Mutations in a nanobody designed against a manganese transport regulator

A single tryptophan, carried on a loop, distinguished the site addressed on the target, the manganese transport regulator from Actinomycetaceae. The rest of the site drew on helices, strands and loops containing several prolines and glycines. All structures and binding outcomes described here were computed, not measured.

Target sequence: MGLSASHEDYLRAIWKLGEWQEKPVTPGDLTRTLGLSPSTVSEGVQRLVSMGLVRHARYGNISLTEAGRDEAARMVRIHRLIETGLMTIFGYSWDEVHDEAEHLEHAVSATFVERLDAALGHPRHDPHGDPIPRPDGSLPEDENAVSLGSLGPGEAGVVHRVDDADSAVLKELAGIGLVPGARVSVADVKRGLGLMRVSTPQTSADISLSVADAVSVTH

Starting nanobody (VHH) sequence: EVQLVESGGGVVQPGRSLRLSCAASGFTFQISVMHWVRQAPGKGLEWIGWIFNYDQTVYNPSLKSLVTISRDDSTNTLYLQMNSLRAEDTAIYYCARGGGGLLLGLIDYWGKGTLVTVSS

Predicted structure:
């Protein structure tokens, strides 16, 4: 409780990086994600270590402690509820909600969050398909999902969630219909060129394999 | 071009059930807030509820026990299931796309509606 906005940003960033990348989280990842200098990130991580929220391994890896995970879950819940409310109540577009939620998440009270949750009908997922942690920090059960980039020609799935880190990527995905709930099929994969041809209800398009890896699907 | 086409209306006897459909095209249905709204003859608009993605719905409290809203994102189709229909459920039923789910003034596109007449 009582964490500064800076500390809350670190914890949420560590959680989010761990959701999407297979490799361990490093201080460099945080420098890029948070837009802070390496020395500022080093000091911030050390403070979180001294508070018992983060472990910083000898070779640079960063992980959340149990207490750190609880605090990160609280911030992630607030962020994802605000994104959902911005879109469903206030008409923000799919690619706009992340930045606005970043501005709002540190200012809201627990009362606001609980009333927002109730007004939204207790959503289990946000507009990008990300699970919304419950008040106790637990996650809704997730489906077995794989990267769209791992599918081969002739394979199909339903979009489960998308990485919301880059608003330009989100705009591209929405424009071709690669959004949660949509059916997608793979027509062709040219791995040597880093491209995949996909079909959605909206269109057929070539996407980079890096964009495909920002999309998870279920069978 | 955005299109919302309701179907499934008609004359139905009291006590029966009816499911309305709305075929959506011209926009990314899967990330859109969708509404059902009705207008009985000579009355104002009555909001029924909205749905955002397949696991989130909010209903008008006075209709909550009578209706179920669902969607099929693979076919871009919105549904309204109505049970135990009564004469007062006679109305034009509209499918609508919303930008701010709780506020009718933020609806940016309306279907033409489908008429449901509940009469013996």
């Amino acid at each position: 409780m009582g964490l500064s906005a800076s500390h809350e940003d670190y914890l949420r960033a560590i959680w989010k990086l761990g959701e999407w990348q297979e490799k361990p989280v490093t201080p460099g990842d945080l420098t890029r994600t948070l837009g802070l200098s390496p020395s500022t990130v080093s000091e911030g991580v050390q403070r979180l270590v001294s508070m018992g929220l983060v472990r910083h391994a000898r070779y640079g890896n960063i992980s959340l402690t149990e207490a750190g995970r609880d605090e990160a879950a609280r911030m992630v819940r607030i962020h994802r509820l605000i994104e959902t409310g911005l879109m469903t109540i206030f008409g923000y577009s799919w690619d706009e909600v992340h930045d606005e939620a970043e501005h709002l998440e540190h200012a809201v009270s627990a009362t606001f969050v609980e009333r927002l949750d109730a007004a939204l009908g207790h959503p289990r997922h946000d507009p990008h398909g990300d699970p919304i942690p419950r008040p106790d920090g637990s996650l809704p059960e997730d489906e077995n999902a794989v990267s769209l980039g791992s599918l081969g020609p002739g394979e199909a799935g339903v979009v489960h969630r998308v990485d919301d880190a880059d608003s330009a990527v989100l705009k591209e995905l929405a424009g071709i219909g690669l959004v949660p709930g949509a059916r997608v099929s793979v027509a062709d994969v040219k791995r040597g060129l880093g491209l995949m041809r996909v079909s959605t209800p909206q269109t057929s398009a070539d996407i980079s394999l890096s964009v495909a890896d920002a999309v998870s699907v279920t069978h | 071009e955005v299109q919302l086409v309701e179907s499934g209306g008609g004359v139905v006897q009291p006590g029966r059930s009816l499911r309305l459909s709305c075929a959506a095209s011209g926009f990314t249905f899967q990330i859109s807030v969708m509404h059902w709204v009705r207008q009985a003859p000579g009355k104002g608009l009555e909001w029924i509820g909205w749905i955002f993605n397949y696991d989130q719905t909010v209903y008008n409290p006075s209709l909550k026990s009578l209706v179920t809203i669902s969607r099929d994102d693979s076919t871009n189709t919105l549904y309204l299931q109505m049970n135990s229909l009564r004469a007062e459920d006679t109305a034009i039923y509209y499918c609508a796309r919303g930008g701010g789910g709780l506020l009718l003034g933020l609806i940016d596109y309306w279907g033409k509606g489908t008429l449901v007449t509940v009469s013996s």

Residues were numbered sequentially along each chain, without an antibody scheme. In the starting model, the binder's CDR1 lay against target M87, W94, A174, V179, G181 and A182, while CDR2 met target M87, T88, P123 and P127. Each round introduced one mutation into the incumbent, the best binder up to that point.

Round 1. G101N gave a side chain to a CDR3 glycine that only grazed target T88 and I89. The mutation was predicted to be tolerated, with essentially no change, and the starting design remained the incumbent. The asparagine found no lasting partner on the target, which probably explained its neutrality.

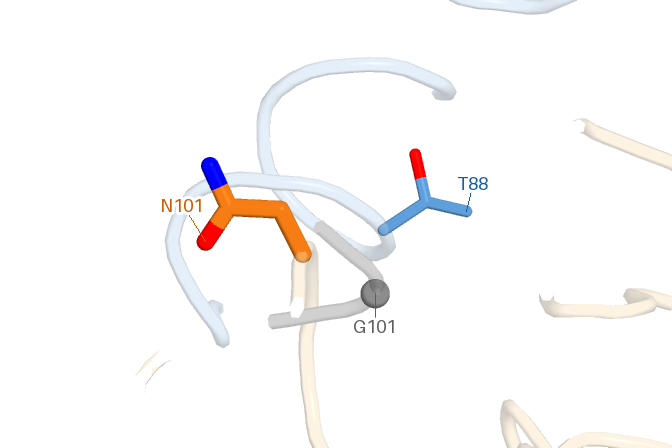
G101N beside target T88, with the old residue in gray, the new side chain in orange and the target in blue. Dashes in these pictures mark polar contacts in a single prediction; the discussion ignores those that don't recur across predictions.

Round 2. Y54F removed the hydroxyl from a CDR2 tyrosine that had no consistent contact with the target. Predicted binding was stronger, and the mutation was carried forward. The phenylalanine settled against target H125, G129 and P180. Burying a hydroxyl without a partner is costly, so its removal may have let the ring enter this patch.

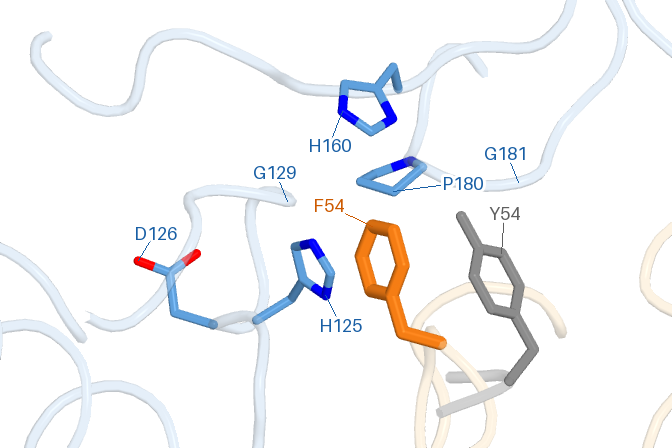
Y54F with target H125, G129, H160 and P180.

Round 3. Q56N shortened a CDR2 glutamine that rested on target P123 and hydrogen-bonded to the backbone of target H125. This was expected to enhance affinity, and the variant became the incumbent. The asparagine kept only the P123 contact. Elsewhere, binder N53 moved its hydrogen bond from the backbone of target P127 to that of D126, binder G101 formed a main-chain bond with target T88, and framework D73 met target G181. The shorter amide may have allowed the surrounding loops to seat better.

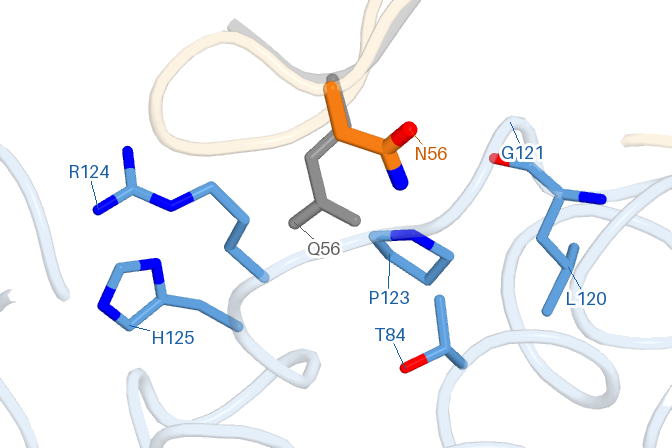
Q56N with target L120, P123 and H125.

Round 4. Q30I placed a branched hydrocarbon in CDR1, where glutamine had lain against target G181 and A182. Computed binding went down sharply, and the incumbent stood. The isoleucine touched target V179 and A182, but binder I31 left target W94, binder N56 left target P123, and binder N53 lost its bond to target D126. Such scattered losses suggested that branching near the backbone had shifted the whole binder.

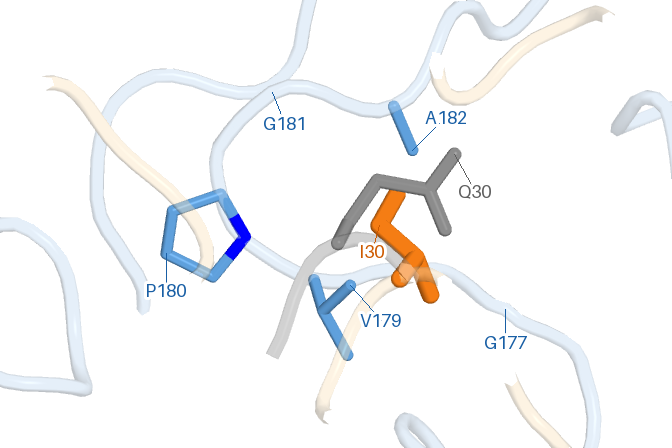
Q30I with target V179, G181 and A182.

Round 5. F52Y added a hydroxyl to the CDR2 ring that sat against target T84, M87, T88 and P127. The mutation was predicted to destabilize the complex greatly and was not kept. The tyrosine retained M87, T88 and P127 but not T84, and binder N53 lost its bond to target D126. This largely nonpolar patch seemed to accommodate a polar ring tip poorly.

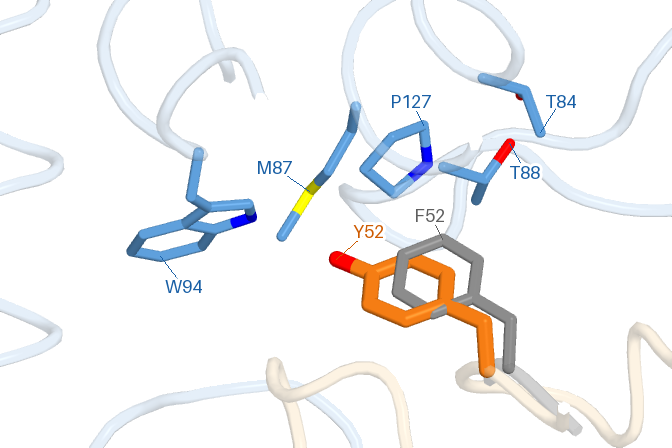
F52Y with target T84, M87, T88 and P127.

Round 6. V58Y substituted a large aromatic residue for the CDR2 valine that touched target L120. Predicted binding was much weaker, so valine stayed. The tyrosine lay on target A119 instead, and binder T28 gained a hydrogen bond to target Q202. The ring was probably too long to reproduce the compact fit between valine and leucine.

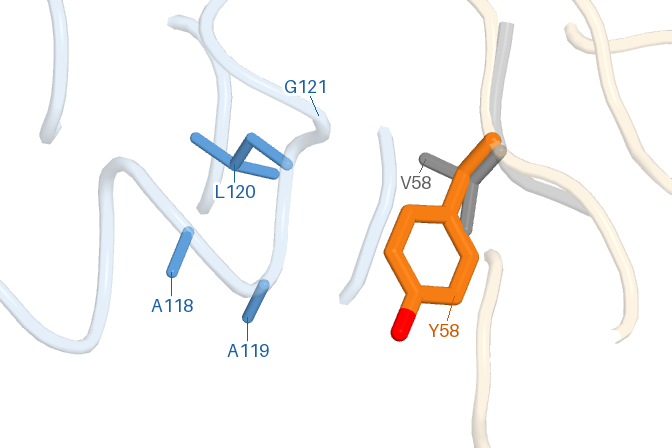
V58Y with target A119 and L120.

Round 7. F54L exchanged for leucine the phenylalanine that now contacted target H125, G129, H160 and P180. It was predicted to be severely damaging and was discarded. The leucine held none of these contacts, while binder Q30 left target G181 and binder N53 lost its bond to target D126. New hydrogen bonds from binder T28 to target A174 and from binder D55 to target H125 did not compensate. Taken with the earlier tyrosine, this suggested a need for a flat, nonpolar ring.

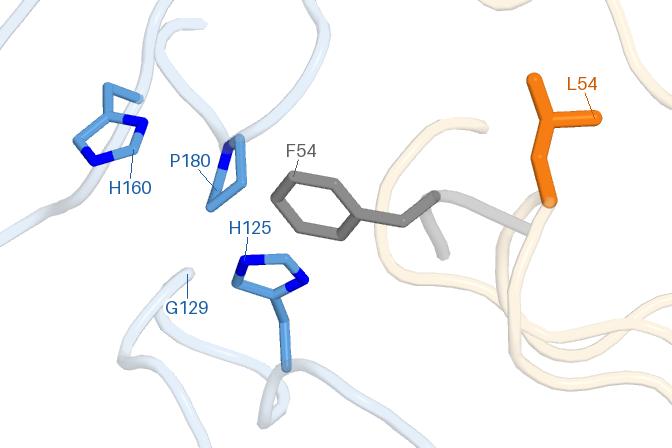
F54L with target H125, G129, H160 and P180.

Round 8. T28I replaced a CDR1 threonine that made only glancing contact with target A174, V179 and Q202. Computed binding went up, and the mutation joined the incumbent. The isoleucine packed against A174 and V179, whose nonpolar side chains plausibly suited it better than they had the smaller, polar threonine. Binder N53 also regained its bond to the backbone of target P127, although framework D73 left target G181.

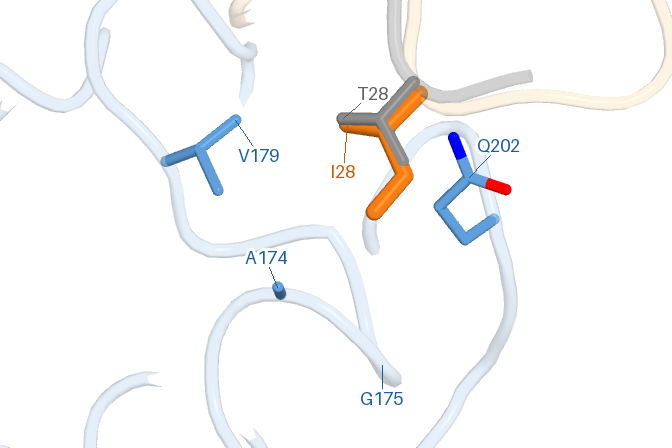
T28I with target A174, V179 and Q202.

Round 9. I28P put proline in place of the isoleucine resting on target A174 and V179. This was expected to reduce affinity markedly, and isoleucine was retained. The proline made no stable contact. Binder Q30 slid from target A182 to V179, binder F54 left target H160, and binder N53 lost its bond to target P127. Proline probably lacked the necessary reach, and its rigid backbone may also have reshaped CDR1.

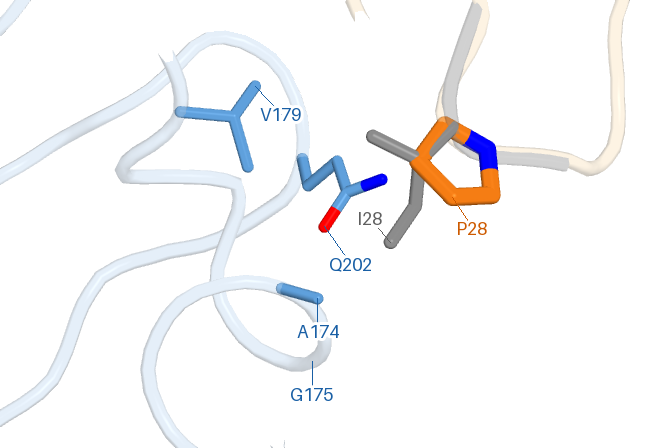
I28P with target A174 and V179.

Round 10. F52S reduced the ring lying on target M87, T88 and P127 to a small polar side chain. Predicted binding was far weaker, and the incumbent was unchanged. The variant could not be placed reliably on the target, so its contacts were unknown. Loss of a central hydrophobic anchor was the likely cause.

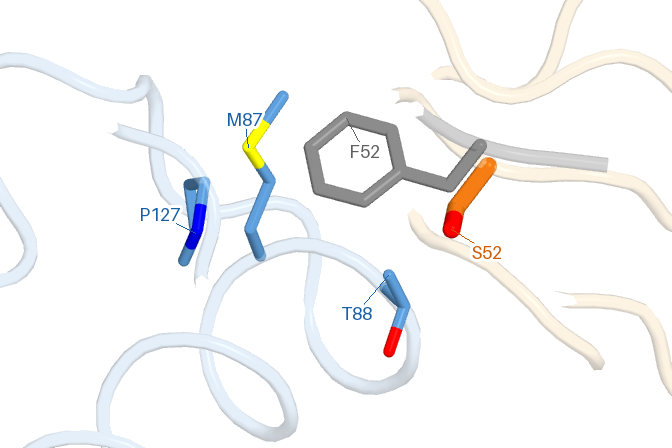
F52S with target M87, T88 and P127.

Round 11. L106I moved the branch point of a CDR3 leucine that just brushed target I89. Computed binding went down, and leucine stayed. The isoleucine had no persistent contact; binder I31 gained target M87, while binder N53 lost its bond to target P127. These small changes did not clearly explain the result.

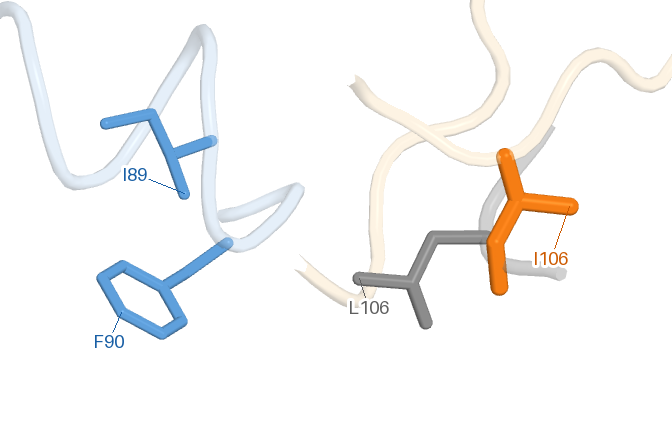
L106I with target I89 and F90.

Round 12. F52Y was tried again, now alongside binder I28, at the phenylalanine contacting target M87, T88 and P127. It was predicted to be highly damaging and was dropped. The tyrosine kept those contacts and hydrogen-bonded to the P127 backbone. However, binder N53 lost its own bond to P127, binder N56 lost its bond to target L120, and binder F54 left target H160. Accommodating the hydroxyl apparently came at the expense of its CDR2 neighbours.

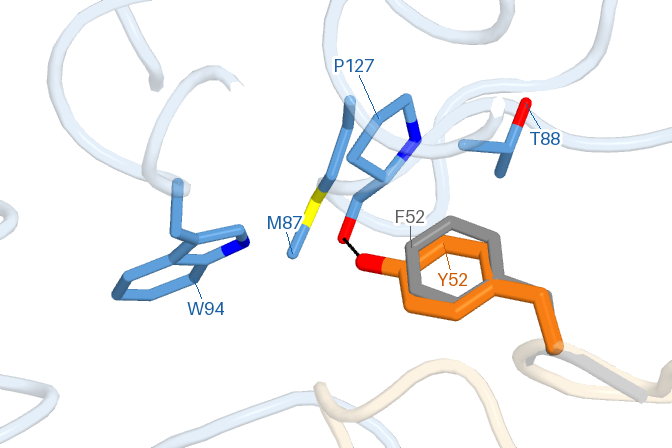
F52Y with target M87, T88, W94 and P127.

Round 13. G100A added a methyl group to a CDR3 glycine whose main chain hydrogen-bonded to those of target T88 and I89. The mutation was predicted to destabilize the complex, and glycine was kept. The alanine merely skimmed target G91, and the bonds from binder N53 to target P127 and from binder N56 to target L120 also disappeared. Even a methyl probably obstructed the close approach of the backbones.

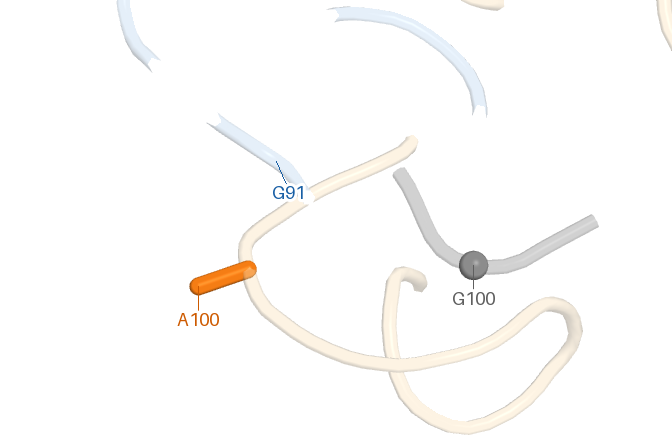
G100A near target G91, with the old binder laid onto the new pose.

Round 14. N56T altered the asparagine that bonded to the backbone of target L120 and leaned on target P123. Computed binding fell steeply, leaving the incumbent in place. The threonine scarcely reached either residue, binder N53 lost its bond to target P127, and binder F54 left target H160. Although polar, threonine was probably too short to stand in for the amide.

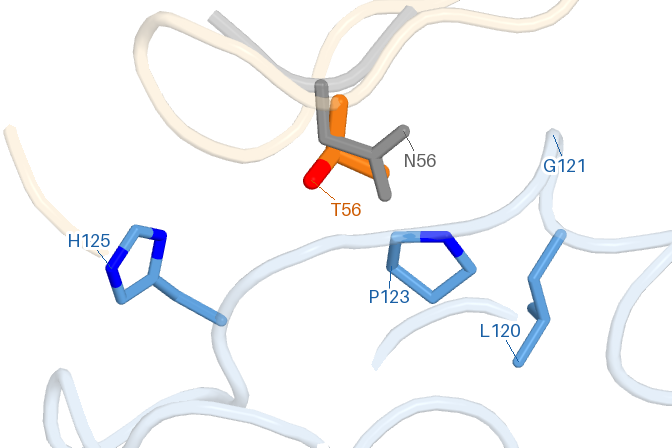
N56T with target L120, G121 and P123.

Round 15. N56I replaced the same asparagine, the partner of target L120 and P123, with a nonpolar residue. A large reduction in affinity was expected, and the mutation was not adopted. The isoleucine kept P123, but its side chain could not hydrogen-bond. Binder N53 lost its bonds to target D126 and P127, and target H125 bonded to binder D55 while losing binder F54. With the glutamine and threonine results, this implied that both the amide and its length mattered.

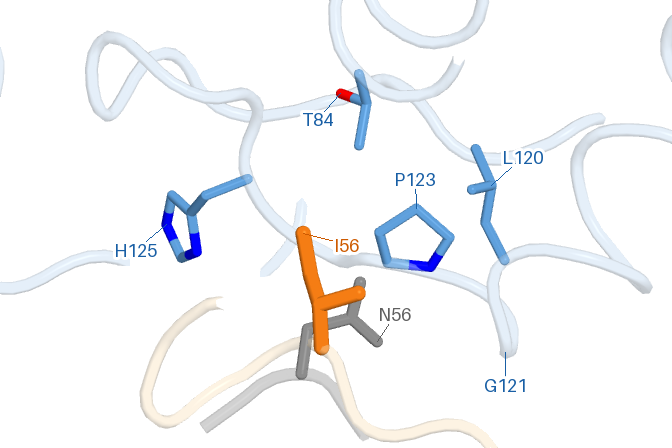
N56I with target L120, P123 and H125.

Round 16. V58K introduced a long, charged side chain where valine met target L120. Predicted binding was much weaker, and valine was retained. The lysine lay on target A119 and bonded to the backbones of target A118 and A119, while binder D55 formed a salt bridge with target R124. Binder N53 and N56 lost their bonds to target P127 and L120, respectively. As with tyrosine, a longer residue had traded L120 for A119, and the added polar contacts apparently could not repay the loss.

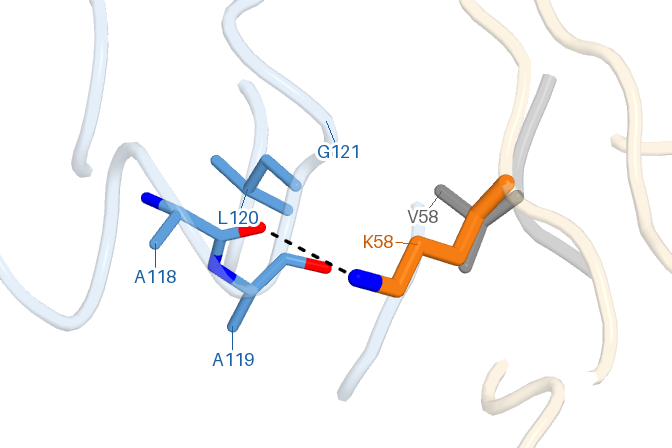
V58K with target A118, A119 and L120.

Round 17. F52H put a smaller, polar ring in place of the phenylalanine on target M87, T88 and P127. It was predicted to destabilize the complex severely and was set aside. The histidine kept M87 and T88 and hydrogen-bonded to the latter, but no longer reached P127. Aromaticity alone thus seemed insufficient without the size and nonpolar character of phenylalanine.

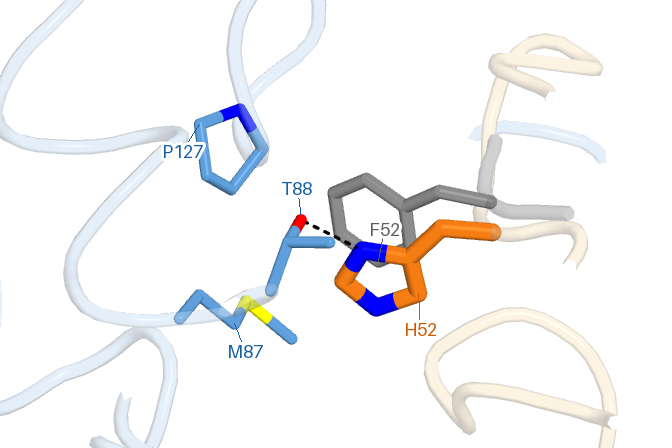
F52H with target M87, T88 and P127.

Round 18. I31W enlarged the CDR1 isoleucine that nestled against target W94 and V179. Computed binding dropped sharply, and the incumbent stood. No dependable arrangement of the complex emerged, so the new contacts could not be read. The indole may have been too bulky for the space that isoleucine had filled.

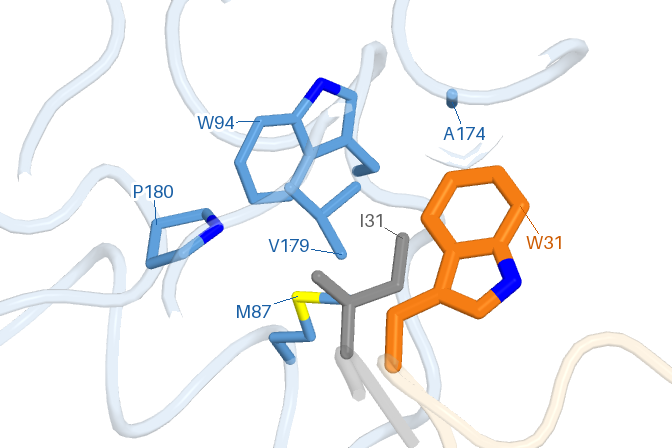
I31W with target M87, W94 and V179.

The best design overall was the incumbent established in round 8, which carried T28I, Y54F and Q56N. Its predicted binding was far stronger than that of the starting nanobody, and its interface was modelled with confidence.

Final sequence: EVQLVESGGGVVQPGRSLRLSCAASGFIFQISVMHWVRQAPGKGLEWIGWIFNFDNTVYNPSLKSLVTISRDDSTNTLYLQMNSLRAEDTAIYYCARGGGGLLLGLIDYWGKGTLVTVSS

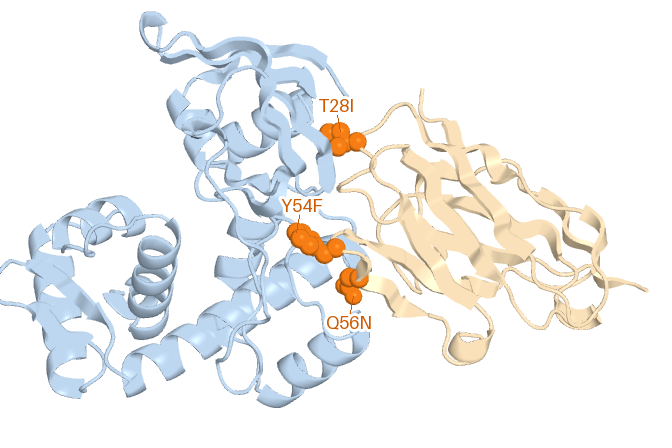
The whole final complex, with the target in pale blue, the binder in pale orange and the side chains changed by T28I, Y54F and Q56N as orange spheres.

The predictions favored an interface built around nonpolar aromatic rings in CDR2, with binder F52 on target M87, T88 and P127, and binder F54 on target H125, G129, H160 and P180. Beside these rings, short amides engaged the target backbone: binder N56 at target L120, and binder N53, which was never itself mutated, at target D126 and P127. A compact valine at binder position 58 suited the contact with target L120. In CDR1, the models preferred isoleucine at position 28 against target A174 and V179, isoleucine at 31 against target W94 and V179, and glutamine at 30 along target G181 and A182. In CDR3, glycine at 100 allowed main-chain pairing with target T88 and I89. Binder V33 and W50 also rested on target T88 but were not varied.

The predictions disfavored adding a hydroxyl to either phenylalanine or replacing it with a smaller residue. They likewise argued against proline at binder position 28, isoleucine at 30, great bulk at 31, a longer amide or a β-branched residue at 56, long side chains at 58 and even a methyl at 100. The conservative exchange at 106 also lowered predicted binding. New hydrogen bonds or a salt bridge brought no net predicted benefit when they came at the cost of the close packing and backbone bonds of CDR2.